The starting design is a nanobody, modelled against a winged helix-turn-helix domain-containing protein from Aminiphilus. It rests on a mostly helical surface and holds it with two loops, CDR2 and CDR3. The structures and binding outcomes discussed here all come from computation rather than measurement.

Target sequence: MEVSQVLSVETIGEAAGVVWSHLSENGRTTLTALHKAIPLPDRLVDTAVGWLAREKKIAFETEGRTTYLFLL

Starting nanobody: QVQLVESGGGLVQAGDSLRLACAASGISISSLVIGWFRQAPGKEREYIARIFGLFGVAYYADSVKGRYTISRDNAKNTAYLQMNSLKPEDTANYYCAAKSYRIFGPGEEDFAYWGQGTQVTVSS

Computed backbone of the complex, before any changes:
């Protein structure tokens, strides 16, 4: 079983650091763009976004039909 | 209790490759982000690269992209910095550093644990 496919506090927490790093380097993005850019399973990326949101590290904004996320 | 020990530095010629190692003890590197920094004579310490210990995802400063590769071997509790196509301007003291995976950001102020450094000298 690959570590990247197991949900745990440790896998989600490290994935949050990876997502944070992407946002820091690239600025605001969409979830679709994150999934394409980050070399982790989409499910894990989504949980990582939740971790960052809970810790108040990101915000979301909607422009037209598109929702963006970015670092606070 | 957490200790980081760098090794692999030395004197090489321009164009050569060199591999640095950072052996960790007192904690599993799978719970850490391991980073490399360098400080050239008369300059401020510069972030080079970091790797997330669990997944092995790596990030690089623009100054070294394409020439350096950071990696880790969780079984040996060791991170590595492979440096290729070395130039005289890569001459510096190289430091291994680590932080909890829960601490975000590449700034040196985020890293709690530091090695003593290993010197890399690249002659022309």
């Amino acid at each position: 079983m690959e570590v990247s496919q197991v949900l745990s506090v440790e896998t989600i927490g490290e994935a949050a650091g990876v997502v944070w790093s992407h946002l820091s380097e690239n600025g605001r993005t969409t979830l679709t763009a994150l999934h394409k850019a980050i070399p982790l399973p989409d499910r894990l990326v989504d949980t990582a976004v939740g971790w960052l949101a809970r810790e108040k590290k990101i915000a979301f904004e909607t422009e037209g039909r598109t929702t963006y996320l970015f670092l606070l | 209790q957490v200790q980081l020990v760098e090794s692999g530095g030395g004197l090489v010629q321009a164009g050569d490759s060199l591999r640095l190692a950072c052996a960790a003890s007192g904690i599993s590197i799978s719970s850490l982000v391991i980073g490399w920094f360098r400080q050239a004579p008369g300059k401020e310490r510069e972030y080079i690269a970091r790797i997330f210990g669990l997944f092995g995802v790596a990030y690089y400063a623009d100054s070294v992209k394409g020439r350096y590769t950071i990696s880790r071997d969780n079984a040996k509790n060791t991170a590595y910095l492979q440096m290729n196509s070395l130039k005289p301007e890569d001459t510096a003291n190289y430091y291994c550093a680590a932080k909890s995976y829960r601490i975000f950001g590449p700034g040196e102020e985020d890293f709690a644990y530091w090695g003593q450094g290993t010197q890399v000298t690249v002659s022309s």

Residues are numbered sequentially along each chain, without an antibody numbering scheme. In CDR2, binder Phe52 lies against target Glu14, Gly17 and Val18, while binder Leu54 and Phe55 both hydrogen bond to target Glu14 through their backbones. Binder Arg50, Val57 and Tyr59 cover the stretch from target Val18 to Glu25. In CDR3, binder Tyr101 sits near target Glu14, Arg102 meets target Trp51, and Phe104 and Pro106 lean on target Trp20.

Every change is made in the nanobody, and each step is compared with the best design so far, called the template.

## Step 1: F55L

Binder Phe55 occupies a largely nonpolar pocket lined by target Val3, Ser4, Thr11, Glu14, Ala15, Leu40 and Leu44. Replacing it with leucine is predicted to strengthen binding, and the variant becomes the template.

Leucine reaches the same residues and keeps the backbone hydrogen bond. Binder Gly53 adds another to target Glu14, while Tyr59 loses touch with target Glu25. A smaller, more flexible hydrophobic side chain probably lets the loop settle more comfortably.

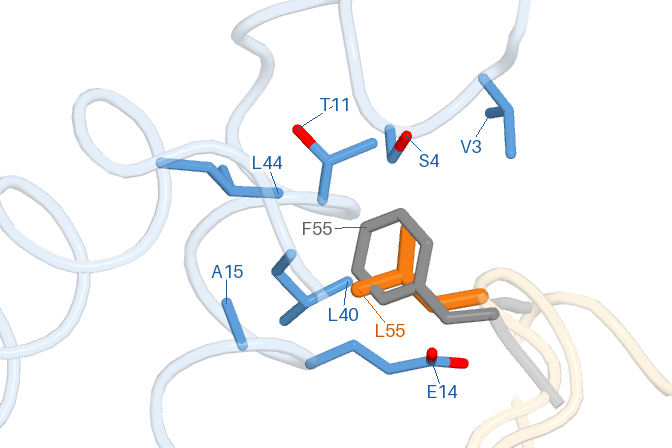
F55L with target Val3, Thr11, Glu14, Leu40 and Leu44, showing the old side chain in gray, the new one in orange and target residues in blue. Each close-up shows one of several predicted models, with close polar atoms joined by dashes; some don't hold up in repeat predictions, and the text doesn't count them.

## Step 2: L54F/Y101F

Binder Leu54 touches target Val3, Glu10, Thr11 and Glu14, and Tyr101 touches target Gly13 and Glu14. Phenylalanine at both positions is computed to be strongly unfavorable.

Both rings keep the old contacts, Phe101 adds target Glu10, and binder Leu55 loses target Ser4. These small shifts do not explain so large a penalty.

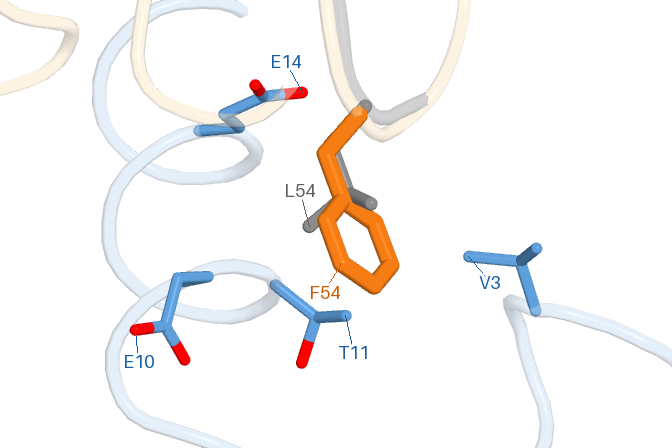
L54F beside target Val3, Glu10, Thr11 and Glu14.

## Step 3: F52V/L55F

Binder Phe52 covers target Glu14, Gly17 and Val18, and Leu55 fills the pocket from step 1. Shrinking the first to valine while restoring the second to phenylalanine is heavily disfavored by the calculation.

The complex has no reliable predicted arrangement. The reversal at position 55 presumably costs something, and valine may be too short to cover the flat patch of helix that target Gly17 leaves open.

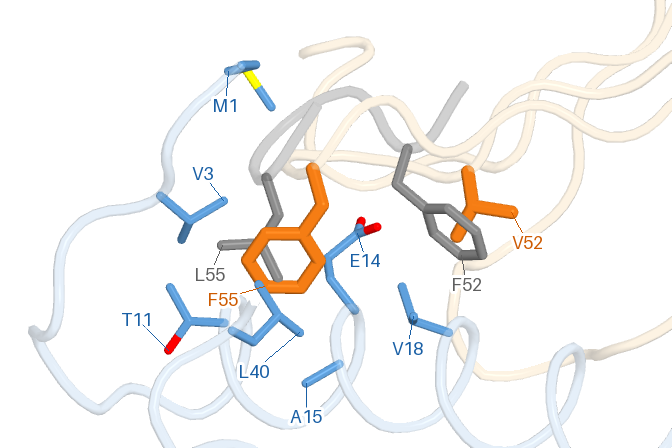
F52V/L55F with target Val3, Thr11, Glu14, Val18 and Leu40.

## Step 4: F52Y

This change adds a hydroxyl to binder Phe52, the ring over target Glu14, Gly17 and Val18. It is predicted to be harmless but no real gain, so the template stays.

Tyrosine keeps the packing and hydrogen bonds to the backbone of target Gly17, while binder Tyr59 loses its bond to the backbone of target Val18. The two effects may offset each other.

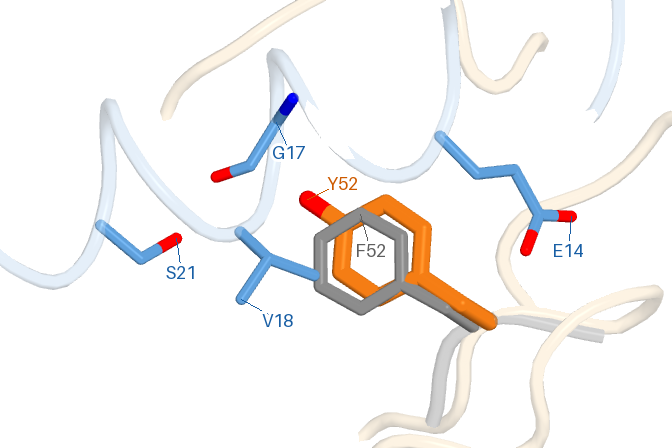
F52Y near target Glu14, Gly17, Val18 and Ser21.

## Step 5: F104Y/P106S

Binder Phe104 nestles among target Ala16, Gly17, Trp20, Leu52 and Lys57, whereas Pro106 has no lasting contact in the current template. The calculation favors tyrosine and serine here, and both are carried forward.

Tyr104 keeps most of the packing, trades target Ala16 for Glu55, and hydrogen bonds to that glutamate. Ser106 makes no persistent contact. A ring with a polar tip plausibly suits a hydrophobic site with a charged rim, although serine could contribute through loop shape.

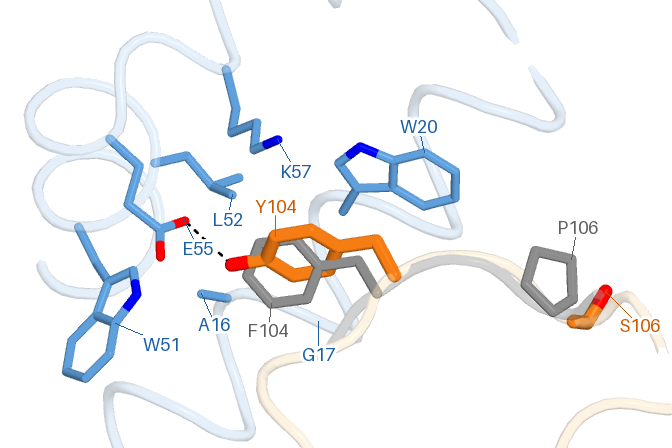
F104Y/P106S with target Trp20, Trp51, Leu52, Glu55 and Lys57.

## Step 6: F52K/Y101F

Binder Phe52 lies over target Glu14, Gly17 and Val18, with Tyr101 against target Gly13 and Glu14. Lysine and phenylalanine in their places are predicted to weaken binding severely.

The model cannot place this nanobody with confidence. Lysine may be a poor substitute for a flat ring even beside a glutamate, but Y101F also appeared in step 2, so either change could be responsible.

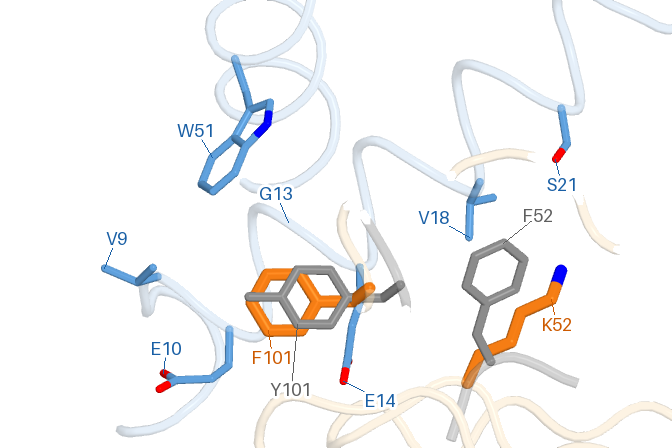
F52K/Y101F with target Glu10, Gly13, Glu14 and Val18.

## Step 7: Y101P/Y104F

Binder Tyr101, on target Gly13 and Glu14, becomes proline, and Tyr104, bonded to target Glu55, returns to phenylalanine. The pair is computed to be unfavorable.

Pro101 touches only target Glu14. Phe104 regains target Ala16 but loses Glu55 and the hydrogen bond. This fits a useful role for the hydroxyl, though proline's reduced contact and rigid backbone may matter too.

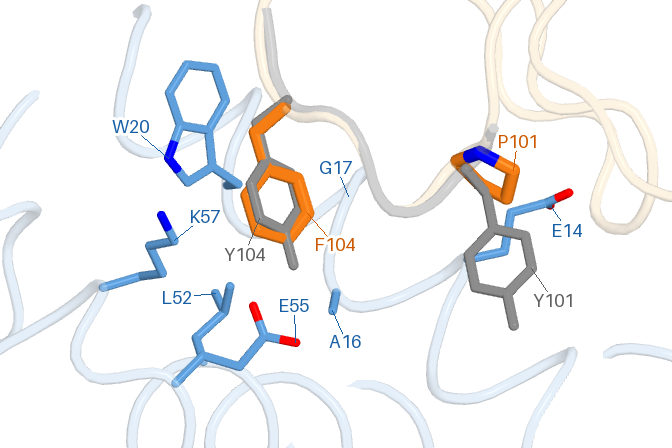
Y101P/Y104F with target Glu14, Trp20, Leu52, Glu55 and Lys57.

## Step 8: R102E/G105P

In the template, binder Arg102 only grazes target Val9 and Trp51, and Gly105 brushes target Trp20. Glutamate and proline leave predicted binding essentially unchanged and are not kept.

Glu102 finds no regular partner, while Pro105 rests on target Trp20. Elsewhere, binder Arg50 forms a salt bridge with target Glu25, and Tyr104 reaches target Ala16. Tolerance of a charge reversal suggests that position 102 is peripheral.

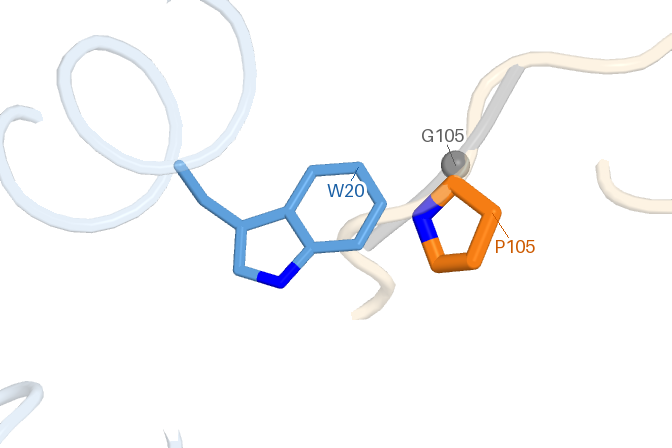
G105P next to target Trp20.

## Step 9: G53D/L55V

Binder Gly53 hydrogen bonds to target Glu14 through its backbone, and Leu55 fills the neighboring pocket. Introducing aspartate and valine is predicted to be very harmful.

Both backbone bonds survive, but Val55 loses target Val3, Ser4, Ala15 and Leu44, and a few new contacts elsewhere do not compensate. Valine probably underfills the pocket, and aspartate may be unwelcome so near a glutamate.

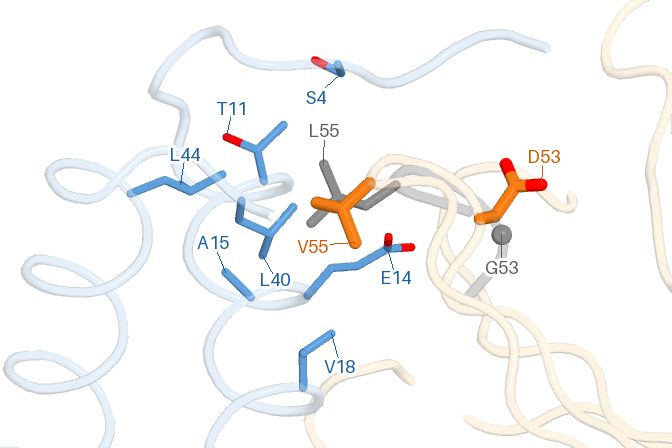
G53D/L55V with target Thr11, Glu14, Ala15, Leu40 and Leu44.

## Step 10: L55F/V57P

Beside the pocket held by binder Leu55, Val57 now contacts target Val18, Pro39 and Leu40. The calculation strongly disfavors phenylalanine and proline at these positions.

Phe55 misses target Ser4 and Ala15, and Pro57 only skims target Val18. Binder Tyr59 also loses its hydrogen bond, although Arg50 and Tyr104 gain polar contacts. Proline may distort the loop, compounding the return to a less favored pocket residue.

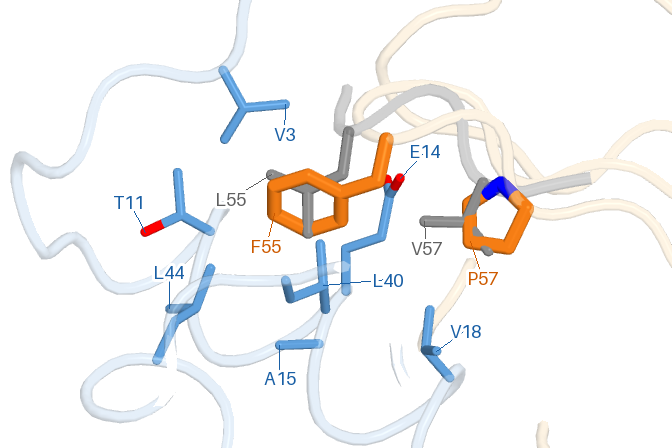
L55F/V57P with target Val3, Thr11, Val18, Leu40 and Leu44.

## Step 11: Y104H/G105V

Binder Tyr104 spans target Gly17, Trp20, Leu52, Glu55 and Lys57, while Gly105 lightly touches target Trp20. With histidine and valine, predicted binding weakens sharply.

His104 retains only target Trp20, and Val105 has no stable contact. The smaller, more polar ring probably cannot span the site, and valine may restrict the turn. A new salt bridge from binder Arg50 to target Glu25 does not make up the loss.

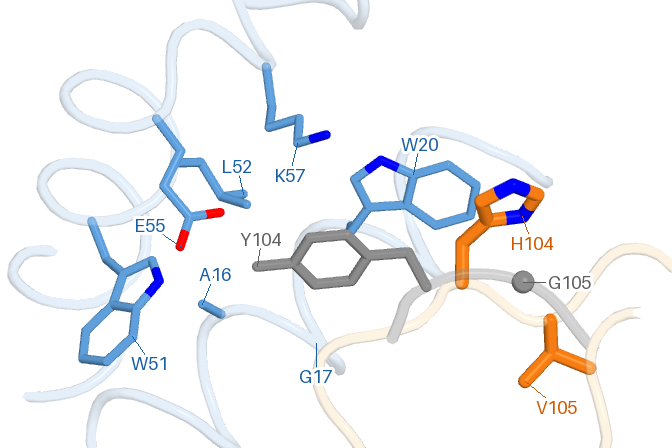
Y104H/G105V with target Gly17, Trp20, Leu52, Glu55 and Lys57.

## Step 12: L55R/Y104R

Arginine replaces both binder Leu55, in the pocket by target Leu40 and Leu44, and Tyr104, against target Trp20 and Leu52. The result is computed to be highly unfavorable.

No dependable binding geometry emerges. Each site has a glutamate nearby, but both are substantially hydrophobic, and burying a charge there likely costs more than ion pairing could repay.

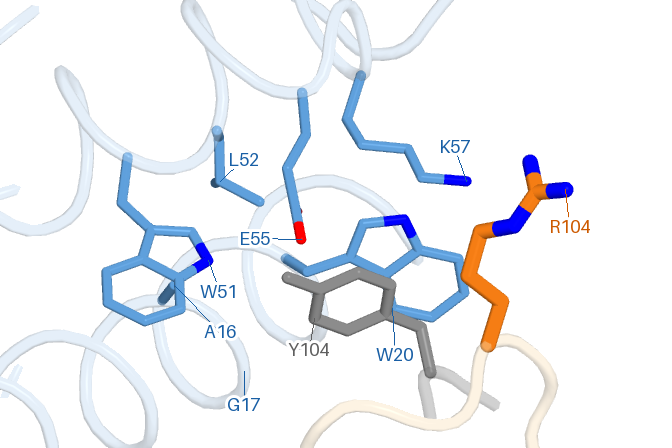
Y104R, with the variant laid onto the template's pose, among target Trp20, Leu52, Glu55 and Lys57.

## Step 13: L54F/Y59E

Binder Leu54 rests on target Val3, Glu10 and Thr11. Tyr59 touches target Ser21 and hydrogen bonds to the backbone of target Val18. Changing them to phenylalanine and glutamate is predicted to be harmful.

Phe54 keeps its backbone bond but packs only against target Thr11, and binder Leu55 loses target Val3. Glu59 ends up close to target Glu25, so repulsion between like charges is a plausible cause.

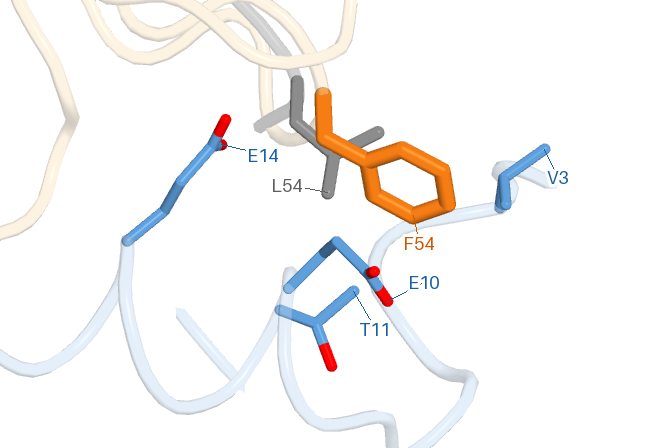
L54F with target Val3, Glu10, Thr11 and Glu14.

## Step 14: L54F/Y59F

Binder Leu54, by target Val3, Glu10 and Thr11, again becomes phenylalanine, and this time so does Tyr59, by target Val18 and Ser21. The calculation is indifferent to the pair, and the template stays.

Phe54 sits as in step 13, while Phe59 gives up the hydrogen bond and lies against target Val18, Ser21 and His22. The two variants differ only at position 59, which points to glutamate as the liability in step 13. The tolerance of Phe54 also casts suspicion on Y101F in step 2, though the template then was different.

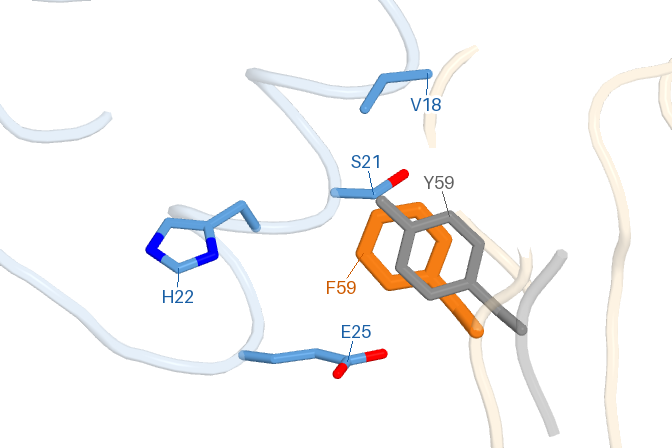
Y59F beside target Val18, Ser21, His22 and Glu25.

## Step 15: G53H/L55H

Binder Gly53 and Leu55 both bond to target Glu14 through the backbone, with the leucine side chain in its pocket. Histidine at both positions is predicted to weaken binding greatly.

His53 keeps its bond, but His55 loses its own and touches only target Ser4 and Leu40. A polar ring seems ill suited to the pocket, and added bulk at position 53 may also shift the loop.

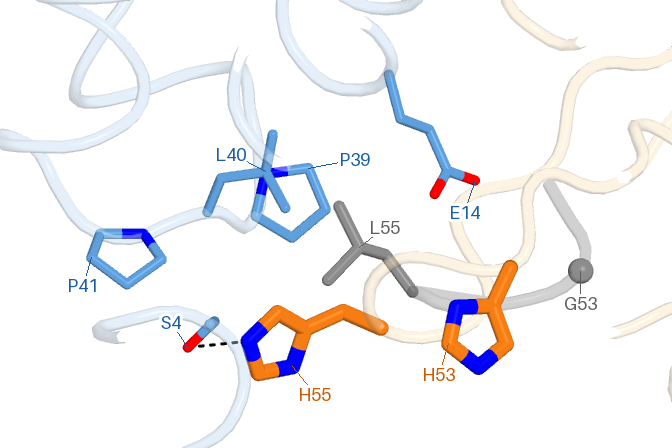
G53H/L55H, with the old binder laid onto the new pose, near target Ser4, Glu14, Pro39 and Leu40.

## Step 16: Y59D

Aspartate replaces binder Tyr59, which contacts target Ser21 and the backbone of target Val18. The change is computed to be neutral and is not adopted.

Asp59 makes no lasting contact, and binder Arg50 loses its hydrogen bond to target Ser21. The tyrosine's contacts therefore look dispensable. Being shorter than glutamate, aspartate may keep its charge farther from target Glu25.

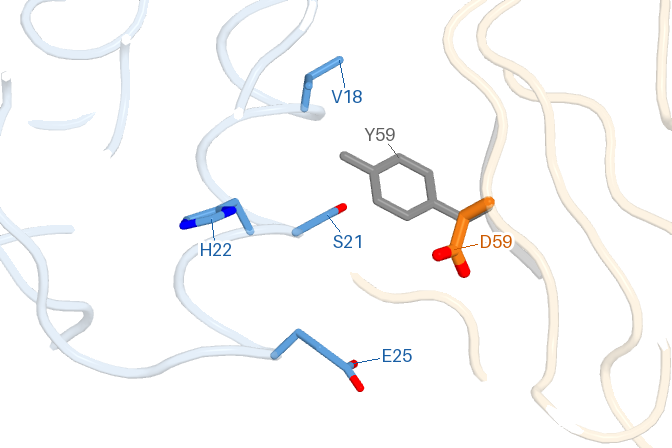
Y59D near target Val18, Ser21, His22 and Glu25.

## Step 17: L54T/V57T

Binder Leu54 covers target Val3, Glu10 and Thr11, and Val57 covers target Val18, Pro39 and Leu40. Threonine at both is predicted to be harmless, without improving on the template.

Thr54 keeps target Glu10 and the backbone bond, and Thr57 keeps only target Val18. Meanwhile, binder Tyr101 and Tyr104 gain contacts with target Trp51. These two CDR2 positions appear to accept small polar residues, perhaps helped by compensation from CDR3.

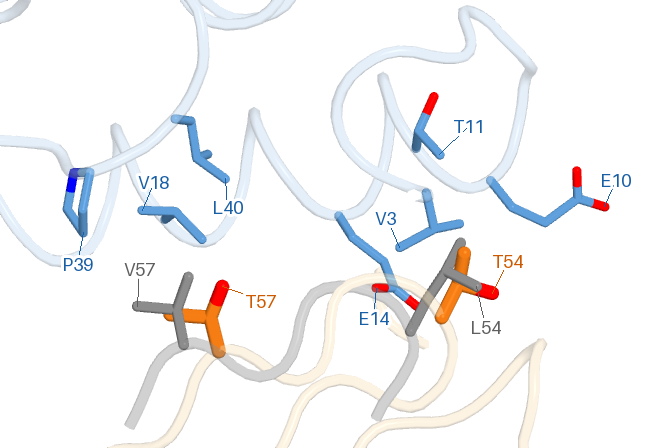
L54T/V57T with target Val3, Glu10, Thr11, Val18, Pro39 and Leu40.

## Step 18: F52Y/Y101R

Binder Phe52, over target Glu14, Gly17 and Val18, becomes tyrosine, and Tyr101, on target Gly13 and Glu14, becomes arginine. This combination is predicted to be helpful and forms the new template.

Tyr52 preserves the ring's packing, Arg101 lies against target Glu10 and Glu14, and binder Tyr59 loses its contacts. Because F52Y alone was neutral on an earlier template, arginine is the likelier source of the gain. Its positive charge should complement this acidic patch, although no salt bridge to it is modelled.

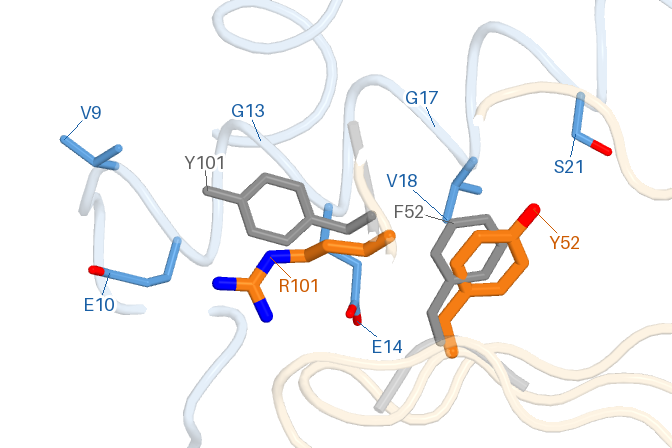
F52Y/Y101R with target Glu10, Gly13, Glu14, Gly17 and Val18.

## Step 19: Y52I/L54I

Isoleucine replaces binder Tyr52, on target Glu14, Gly17 and Val18, and Leu54, on target Val3, Glu10 and Thr11. The calculation disfavors this by a wide margin.

Ile52 holds only target Glu14, and Ile54 trades target Val3 for Glu14. Binder Leu55 loses target Val3, and Val57 loses target Pro39 and Leu40. Even a new salt bridge from binder Arg101 to target Glu14 does not compensate. Since position 54 has tolerated other residues, the missing ring at 52 is the likelier cause.

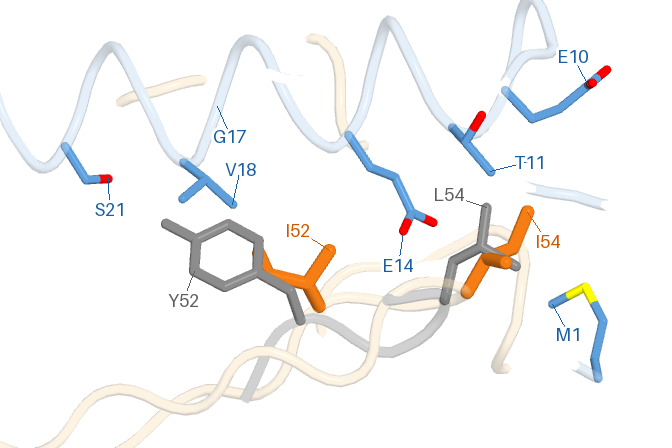
Y52I/L54I with target Glu10, Thr11, Glu14, Gly17 and Val18.

## What the target asks of a binder

The best design is the template from step 18, carrying F52Y/F55L/Y101R/F104Y/P106S. It is predicted to bind far more strongly than the starting nanobody, with a confidently modelled interface.

Final nanobody: QVQLVESGGGLVQAGDSLRLACAASGISISSLVIGWFRQAPGKEREYIARIYGLLGVAYYADSVKGRYTISRDNAKNTAYLQMNSLKPEDTANYYCAAKSRRIYGSGEEDFAYWGQGTQVTVSS

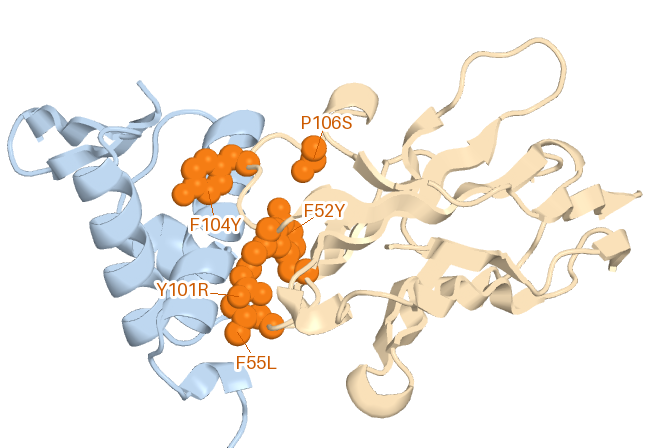
The whole final complex, with the target in pale blue, the binder in pale orange and the side chains that differ from the start as orange spheres.

The predictions favor an interface built on binder positions 52, 55 and 104. Position 55 prefers leucine in the pocket between target Val3, Thr11, Ala15, Leu40 and Leu44. Position 52 appears to need an aromatic ring over target Gly17 and Val18. Position 104 does best with tyrosine, which lies against target Trp20 and Leu52 and, in the final model, hydrogen bonds to target Trp51 and Glu55.

Around these anchors, the calculations favor arginine at binder position 101, beside target Glu10 and Glu14, and the CDR2 backbone stays hydrogen bonded to target Glu14. Binder Arg50, never varied, pairs with target Ser21 and Glu25. Binder positions 54, 57, 59 and 102 appear more forgiving.

The predictions argue against short, polar or charged side chains at the three anchors, and against glutamate at position 59 near target Glu25. Replacing binder Gly53, or placing proline at 57 or phenylalanine or proline at 101, also looks risky. Most of these warnings come from paired changes, so they are less certain than the preference for leucine over phenylalanine at position 55, which was tested alone.